Student: The target is a blue (type 1) copper domain-containing protein from Hyphomicrobiales, possibly just one domain of it. Its site includes the loop from A88 to K92, the strand residues Y54, R56, R86 and K94, and the stretch from G24 to E31.

The target sequence is: MALAGGAITGLALADVVQSVSQKGREFQPGEITIKRGQSIAIVNDDADLLHHAYLRTTAFSFDSGDQKPGARFEVAFTEAGTFTVRCAIHPKMKLVVTVQ

The binder, an antibody Fv, starts as: VH: QVQLLESGGKLVKPGGSLRLSCAASGFTLSDYFMIWIRQAPGKGLEWISYIDPEDGAEIYADSLMGRFTISRDNAKNSLYLQMNSLRTEDTAVYYCARVDENTVVPSDVVLYIDHWGQGTLVTVSS VL: DIVMTQSPLSLPVTPGEPASISCRSSQSLLGNPIDSDLEWYLQKPGQSPQLLIYLASKRFSGVPDRFSGSGSGTDFTLKISRVEAEDAGVYYCMQGLEFPLTFGGGTKVEIK

Structure prediction before any mutation:
């Protein structure tokens, strides 16, 4: 289990409510809806590809770094809104996260 | 009518700096991926950088070694390329270009460069 | 980086005759089982490039039907069925599968 900066925030990662697979150079599912404060897991299920999930907005940002095959990246969404997660390697990869 | 107009190209000495501008009209620049591409005299096309439509990541060709920065100003509907530590091999016509995205669902994204500006010449010479 | 190799480097063509340009990538450009992330651009003399073909075979809006793209994976071809004087220029292929985006070296089509 990977922890994304939990010690600095003082927040424990909430239970993961959604797993999103990176497979065939796409996010599966490509659209999800979660509640503010909930976490997702992004898992590289491509056996031969690196991936690199990121989100950069003025309100909220993250960067997974290189995701080797089998890598699991967990992230909490603390801001309400609609966010587009992309891959820094593959221009066409797109995950839309709606946070209520 | 979509138009892209680059400006700011001029003669500079090696080690100098220069900022290129790209004025967009006929569309909202922040709705599109935008890129810079250059072409050295008599040579082919080389991608430089890319900025996504949200306040998102800039991605650069590794060969630029952190010397160039892409940015945009949404109020002016303009794209910029800040170029530092210029070298003679940076001599080129610099194009800004718009990438159109057609997404039916997030798992089916089509991207292509649908408009190019006319280019602005940067000459790096002592 | 994905290396894109074009041939020939120069292609003189008589007006009305066909032309064929080859592009090869160092890695498969299949982004999904069907589509290859390969584009073709034309740069006419003194002009900026313009898009002709995307996804290896789909003509961009306004591009005449004498232009056709084919190929998949690593081997791609642009064909012009009957070359016209306005088709003179340098043709570039480009891969859009992964960063850095890379272009072929170009094929100069000259009308004779």
């Amino acid at each position: 289990m990977a922890l994304a900066g939990g010690a600095i925030t003082g927040l424990a990662l909430a239970d993961v409510v959604q797993s999103v697979s990176q497979k065939g150079r796409e996010f599966q599912p490509g659209e999800i809806t979660i509640k503010r404060g909930q976490s997702i897991a992004i898992v590289n299920d491509d056996a031969d590809l690196l991936h690199h999930a990121y989100l950069r907005t003025t309100a909220f940002s993250f960067d997974s770094g290189d995701q080797k095959p089998g890598a699991r990246f967990e992230v909490a969404f603390t801001e309400a809104g609609t966010f587009t997660v992309r891959c820094a390697i593959h221009p066409k990869m797109k995950l839309v996260v709606t946070v209520q | 009518q979509v138009q892209l107009l680059e400006s700011g190209g001029k003669l500079v000495k090696p080690g100098g700096s220069l900022r290129l501008s790209c004025a967009a009209s006929g569309f909202t620049l922040s709705d599109y991926f935008m890129i810079w591409i250059r072409q050295a005299p008599g040579k082919g096309l080389e991608w430089i950088s890319y900025i996504d439509p949200e306040d998102g990541a800039e991605i650069y060709a590794d060969s630029l070694m952190g010397r160039f920065t892409i940015s945009r100003d949404n109020a002016k509907n303009s794209l910029y390329l800040q170029m530092n530590s210029l070298r003679t091999e940076d001599t080129a016509v610099y194009y800004c270009a718009r990438v159109d995205e057609n997404t039916v669902v997030p798992s089916d994204v089509v991207l292509y460069i649908d408009h190019w500006g006319q280019g602005t010449l940067v000459t790096v010479s002592s | 980086d994905i290396v894109m190799t074009q041939s020939p480097l120069s292609l003189p063509v008589t007006p009305g005759e066909p032309a064929s340009i080859s592009c090869r990538s160092s890695q498969s450009l299949l982004g999904n089982p069907i589509d290859s992330d390969l584009e073709w651009y034309l740069q006419k003399p003194g002009q900026s490039p313009q898009l002709l073909i995307y996804l290896a075979s789909k003509r961009f809006s306004g591009v005449p039907d004498r232009f056709s793209g084919s190929g998949s994976g690593t081997d791609f071809t642009l064909k012009i069925s009957r070359v016209e004087a306005e088709d003179a220029g340098v043709y570039y292929c480009m891969q859009g599968l992964e960063f850095p985006l890379t272009f072929g070296g170009g094929t100069k089509v000259e009308i004779k």

Tutor: All structures and binding effects here are computed, so they may be mistaken. Numbering is sequential along each chain. H: and L: mark the antibody's heavy and light chains, and target residues have no prefix.

Student: What does the replacement H:D55S in CDR-H2 do?

Tutor: It comes out ahead in the prediction and becomes the parent sequence, the design that the next step builds on. The aspartate lies against T58, whereas serine lies against R56, and L:L30 loses a backbone hydrogen bond to R25. A neutral residue may sit more easily in this acidic antibody loop, though the contacts give no clear reason.

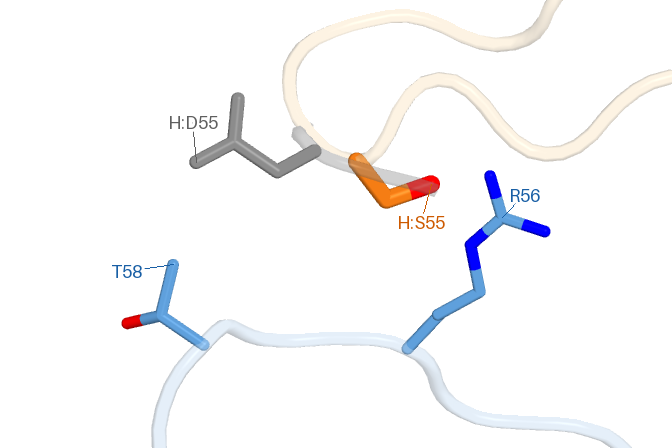
H:D55S beside R56 and T58, with the old side chain gray, the new one orange and target residues blue. Only one of the repeated predictions is pictured each time, with dashes for its possible hydrogen bonds; the discussion ignores those that don't recur across predictions.

Student: What about H:V109M in CDR-H3 with L:L101Q in CDR-L3?

Tutor: The pair ranks far lower. In the parent, H:V109 rests on K92 and K94, and L:L101 grazes P91. The variant cannot be placed reliably on the target, so its contacts are unknown, and neither replacement can be singled out.

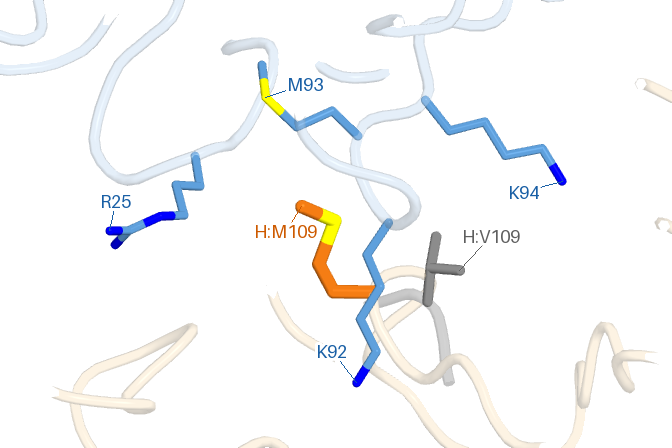
H:V109M near R25, K92, M93 and K94, with the variant laid onto the earlier design's pose.

Student: And H:T103R in CDR-H3 with L:G31L in CDR-L1?

Tutor: That is far inferior by the score, again without a trustworthy pose. The original residues only brush K94 and G24, respectively. Arginine could be repelled by the lysine, or leucine could strain a loop that needs glycine, but both are guesses.

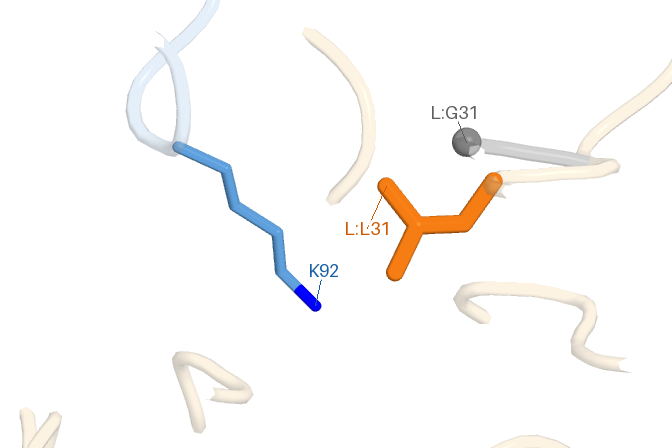
L:G31L shown with K92.

Student: How does H:F33Y in CDR-H1 fare alongside H:L111P in CDR-H3?

Tutor: They come out far behind in the prediction. In the parent, H:F33 leans on R86, and H:L111 covers P91 and K92. An added hydroxyl or a proline-constrained backbone might disturb these contacts, but the variant's placement is too uncertain to tell.

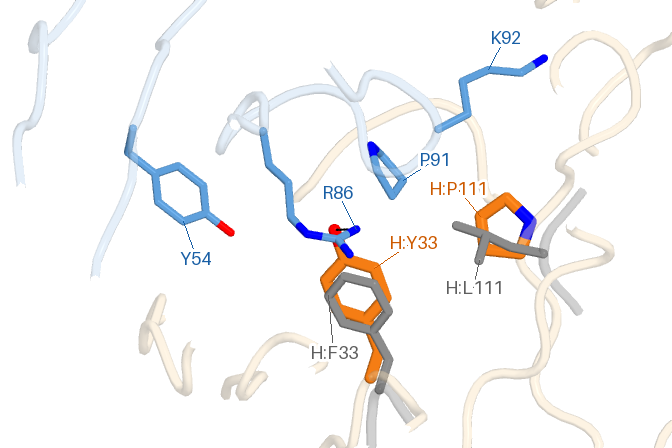
H:L111P and H:F33Y with Y54, R86, P91 and K92.

Student: What happens with H:V110R in CDR-H3?

Tutor: It ranks lower. Valine and arginine both make only glancing contact with K92. Although H:D52 gains a salt bridge to R86 and H:E54 a hydrogen bond to T84, extra positive charge near a lysine is plausibly unfavorable.

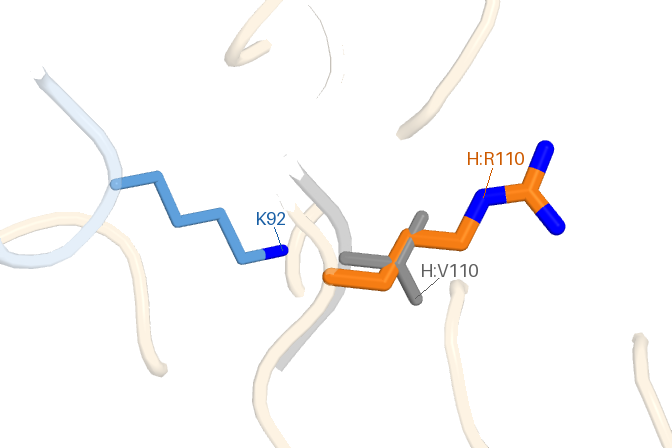
H:V110R beside K92.

Student: Suppose L:L30G removes a side chain from CDR-L1.

Tutor: The result is level by the score, so the parent stays. Leucine's faint contact with R25 disappears, suggesting that it contributes little. The same H:D52 and H:E54 bonds appear as in the previous step, so they probably say little about either replacement.

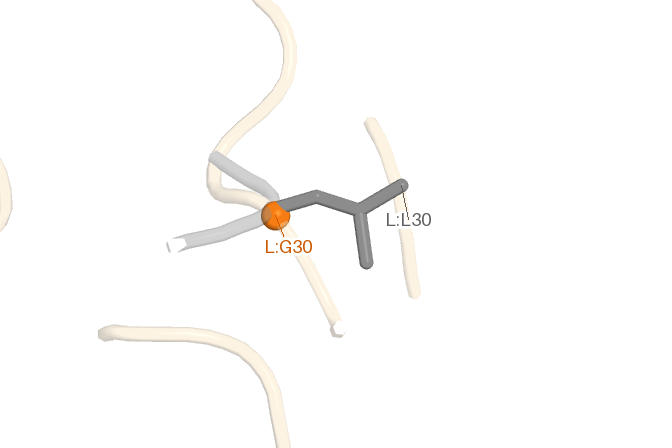
L:L30G, with no target residue close enough to draw.

Student: What if we return to CDR-H2 with H:S55Y?

Tutor: It ranks about the same, and serine is kept. Tyrosine extends serine's contact with R56 to L55 and T57 and hydrogen-bonds to the T84 backbone, while L:L30 regains its bond to R25. More contacts need not improve predicted binding. Since both neutral residues do similarly, shedding aspartate may matter more than size.

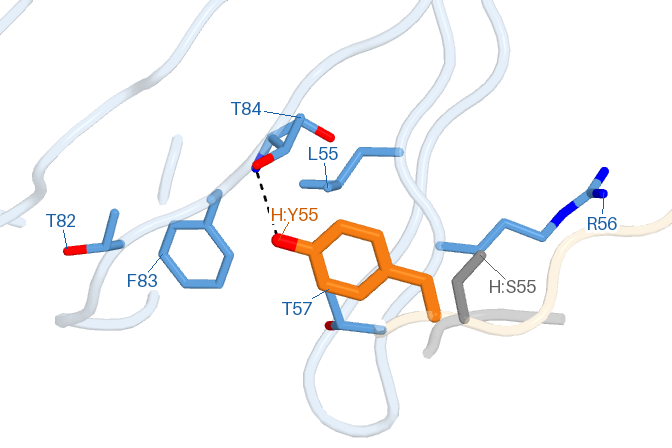
H:S55Y among L55, R56, T57, T82, F83 and T84.

Student: What comes of H:A57M in CDR-H2 with H:S107N in CDR-H3?

Tutor: This pair is superior by the score, and both enter the parent sequence. Methionine keeps alanine's contacts with Y54 and R56 while offering more nonpolar surface. Where serine hardly reaches E26, asparagine packs against it and hydrogen-bonds to the F27 backbone. Elsewhere, H:D52 settles against Y54 and H:P106 leaves G30. Either replacement, or both, could account for the gain.

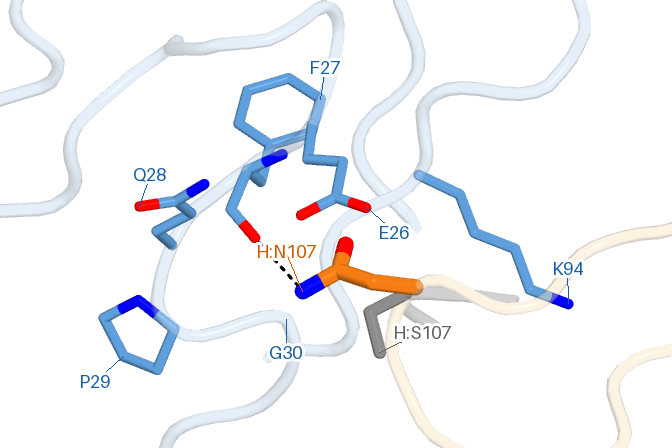
H:S107N with E26, F27, Q28, P29, G30 and K94.

Student: How about H:G56P in CDR-H2 with H:L111G in CDR-H3?

Tutor: Together they rank far lower. Proline preserves glycine's backbone hydrogen bond to R56, but H:L111G trades packing on P91 and K92 for a backbone bond to K92. Also lost are the H:E101 salt bridge to K94, the H:N107 bond to F27 and the H:D52 packing on Y54. Both variants lacking H:L111 fare badly, hinting that its bulk matters, though each carries a second replacement.

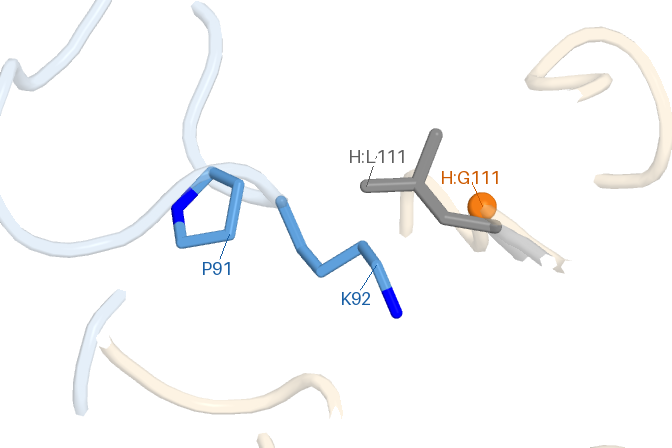
H:L111G beside P91 and K92.

Student: Does H:E54D in CDR-H2 change anything?

Tutor: It comes out even in the prediction and is not kept. Neither acid holds a steady contact with the target, so shortening it presumably costs little. Elsewhere, H:P106 touches G30 again.

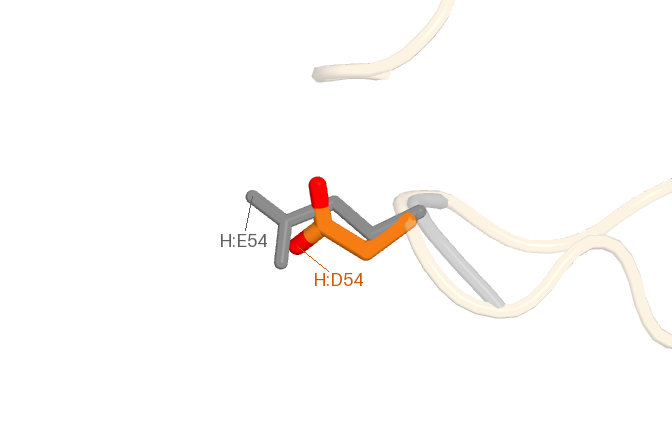
H:E54D, with no target residue near enough to show.

Student: And H:P106T in CDR-H3?

Tutor: By the score, it is far inferior. Threonine rests on E31 just as proline does, but neighboring H:N107 loses its packing on E26, while L:L30 regains its bond to R25. Proline's ring restricts the backbone, so it may hold the loop in a shape that fits.

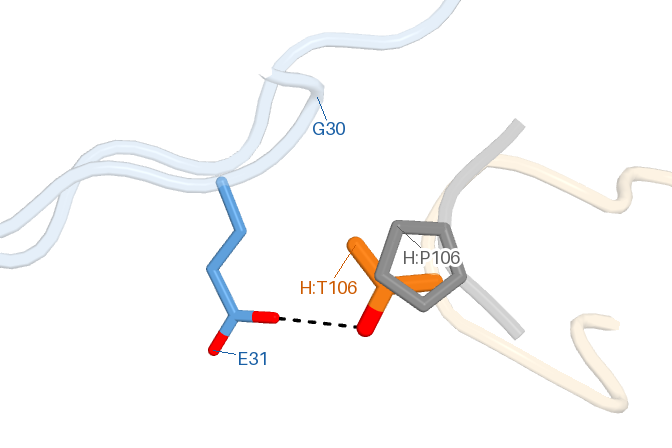
H:P106T next to G30 and E31.

Student: What does H:Y50E do in CDR-H2?

Tutor: Its rank is essentially unchanged, so tyrosine stays. Neither residue touches the target steadily here, and only the H:P106 contact with G30 is gained. Negative charge apparently adds little without a partner.

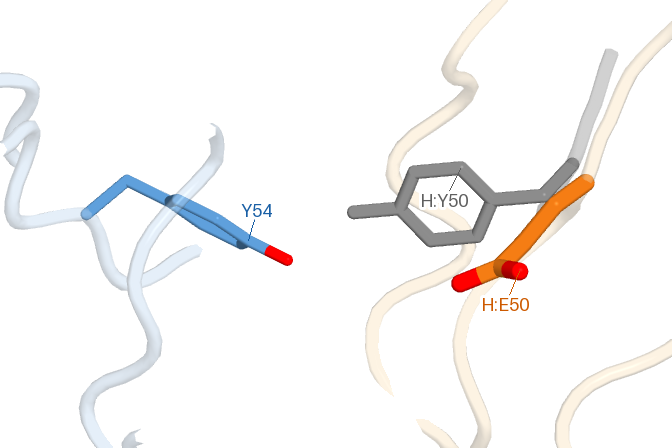
H:Y50E shown with Y54.

Student: What about H:E101Y in CDR-H3?

Tutor: It comes out far behind in the prediction. Glutamate forms salt bridges with both R86 and K94, whereas tyrosine only packs against and hydrogen-bonds to R86. H:T103 also loses a hydrogen bond it has to K94 in the parent. H:D52 picks up a salt bridge to R86, but that seems a poor substitute for one carboxylate pairing with both positive residues.

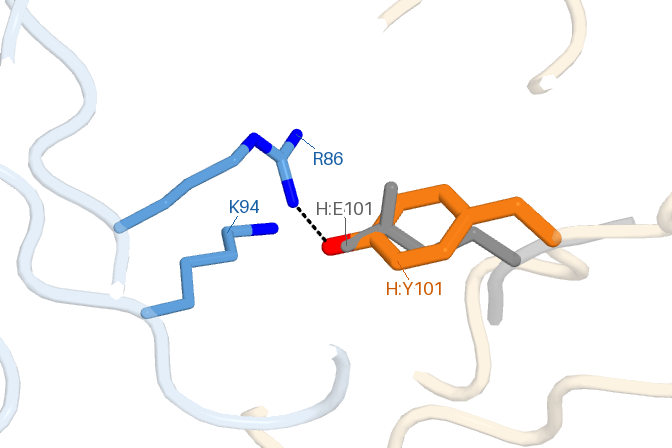
H:E101Y with R86 and K94.

Student: How does H:V109H fare?

Tutor: Histidine ranks far lower. It retains valine's contacts with K92 and K94 and even adds a hydrogen bond to the K92 backbone, so lost contacts do not explain the drop. A compact nonpolar residue may fit best against the lysines' hydrocarbon stems, which would also agree with the earlier variant carrying methionine.

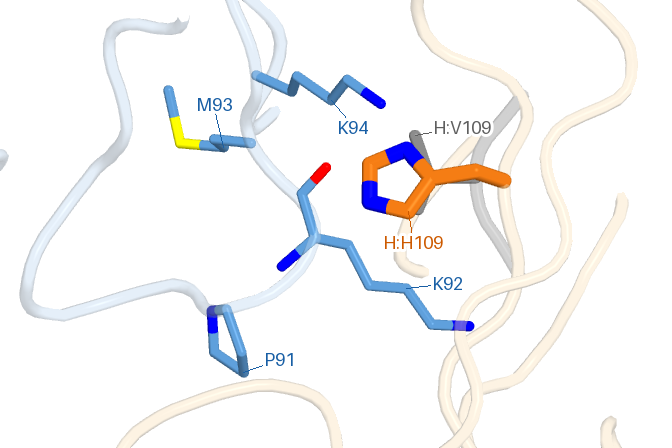
H:V109H beside P91, K92, M93 and K94.

Student: What follows from L:D37I in CDR-L1?

Tutor: It is inferior by the score. Aspartate packs against K92 and forms a salt bridge with it, while isoleucine makes no lasting contact. H:L111 also slips off K92, and the bonds from H:G56 to R56 and H:T103 to K94 go. Gains at R86, Y54 and G30 do not compensate, suggesting that K92 needs its acidic partner.

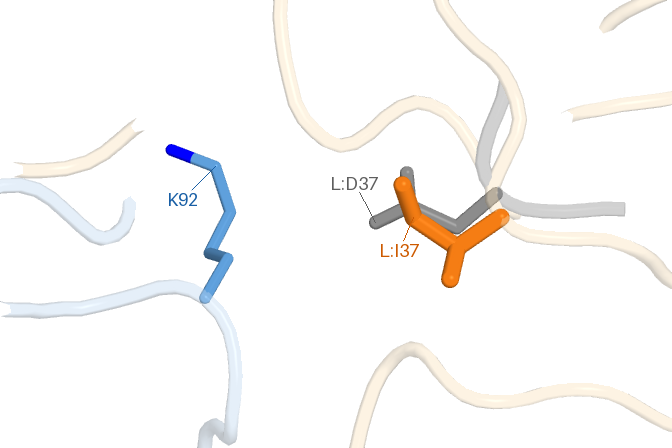
L:D37I near K92.

Student: What about a small polar residue, with H:E101S?

Tutor: Serine comes out far behind in the prediction. Both salt bridges vanish, it holds no steady target contact, and H:T103 and H:V109 lose K94, although H:D52 again pairs with R86. With large and small neutral residues both faring badly, glutamate's charge is the likely requirement.

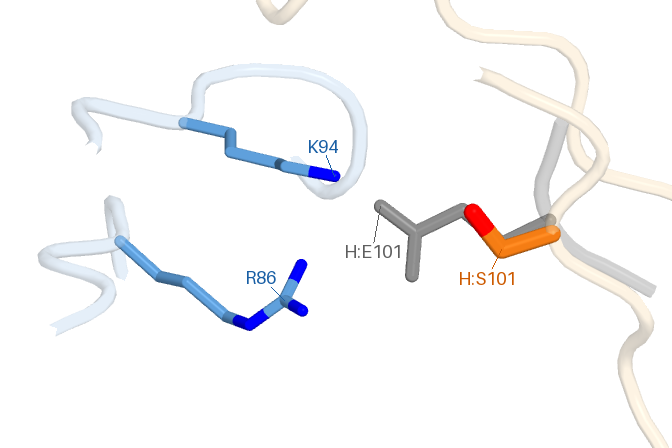
H:E101S with R86 and K94.

Student: And H:P106Y with L:F99M in CDR-L3?

Tutor: That combination ranks far lower. Tyrosine loses proline's contact with E31, while methionine keeps phenylalanine's packing on I89 and P91 and its backbone bond to I89. H:T103 loses its bond to K94, as H:V109 and L:L30 gain backbone bonds to K92 and R25. Given H:P106T, losing proline is the likelier cause, but this step cannot separate the two.

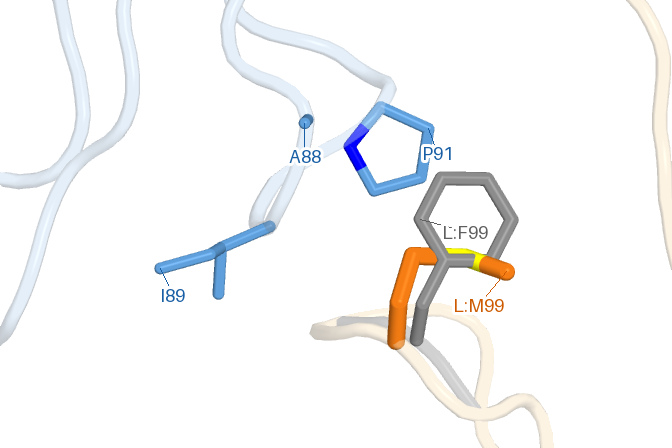
L:F99M beside A88, I89 and P91.

Student: What does L:F99N do?

Tutor: It comes out ahead in the prediction and joins the parent sequence. Asparagine keeps the packing on I89 and P91 and the backbone bond to I89, and adds a hydrogen bond to the A88 backbone. H:Y50 now touches P91, H:D52 packs against R86, and H:E58 forms a salt bridge with R56. The smaller amide may let the surfaces settle closer while satisfying a backbone group.

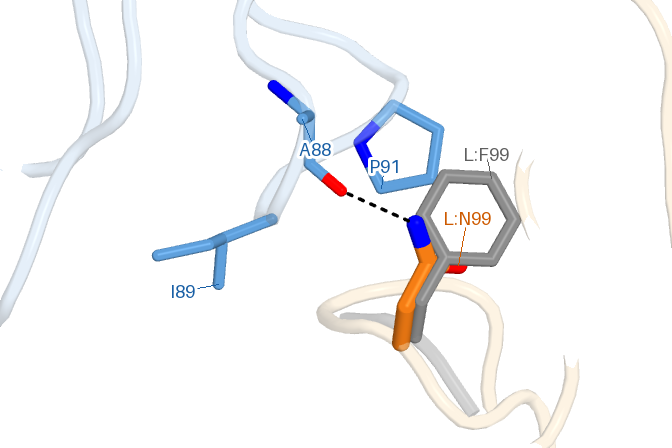
L:F99N against A88, I89 and P91.

Student: Which design is best overall?

Tutor: The one carrying H:D55S, H:A57M, H:S107N and L:F99N. It ranks far higher than the start, and its interface is predicted with confidence.

Its sequence is: VH: QVQLLESGGKLVKPGGSLRLSCAASGFTLSDYFMIWIRQAPGKGLEWISYIDPESGMEIYADSLMGRFTISRDNAKNSLYLQMNSLRTEDTAVYYCARVDENTVVPNDVVLYIDHWGQGTLVTVSS VL: DIVMTQSPLSLPVTPGEPASISCRSSQSLLGNPIDSDLEWYLQKPGQSPQLLIYLASKRFSGVPDRFSGSGSGTDFTLKISRVEAEDAGVYYCMQGLENPLTFGGGTKVEIK

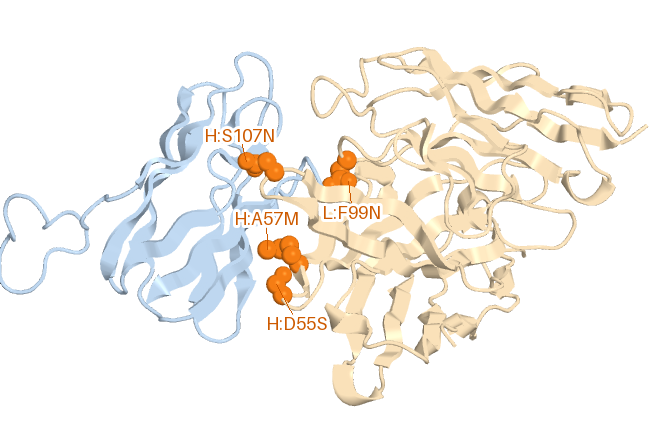
The whole final complex, with the target pale blue, the binder pale orange and side chains that differ from the start as orange spheres.

Student: So what does this target want from a binder?

Tutor: The predictions favor acids placed directly against its positive residues: H:E101 for R86 and K94, and L:D37 for K92. They favor compact nonpolar H:V109 on the lysine stems, proline at H:106 and, less certainly, leucine at H:111 over P91.

Asparagine at L:99 suits the backbone of the A88 to P91 loop. Near R56, a neutral residue at H:55 is preferred, and H:M57 and H:N107 are supported as a pair.

They argue against removing those acids or that proline, enlarging H:V109, or putting arginine near K92. Extra contacts alone are no guide, since a variant can gain a hydrogen bond and still rank far lower.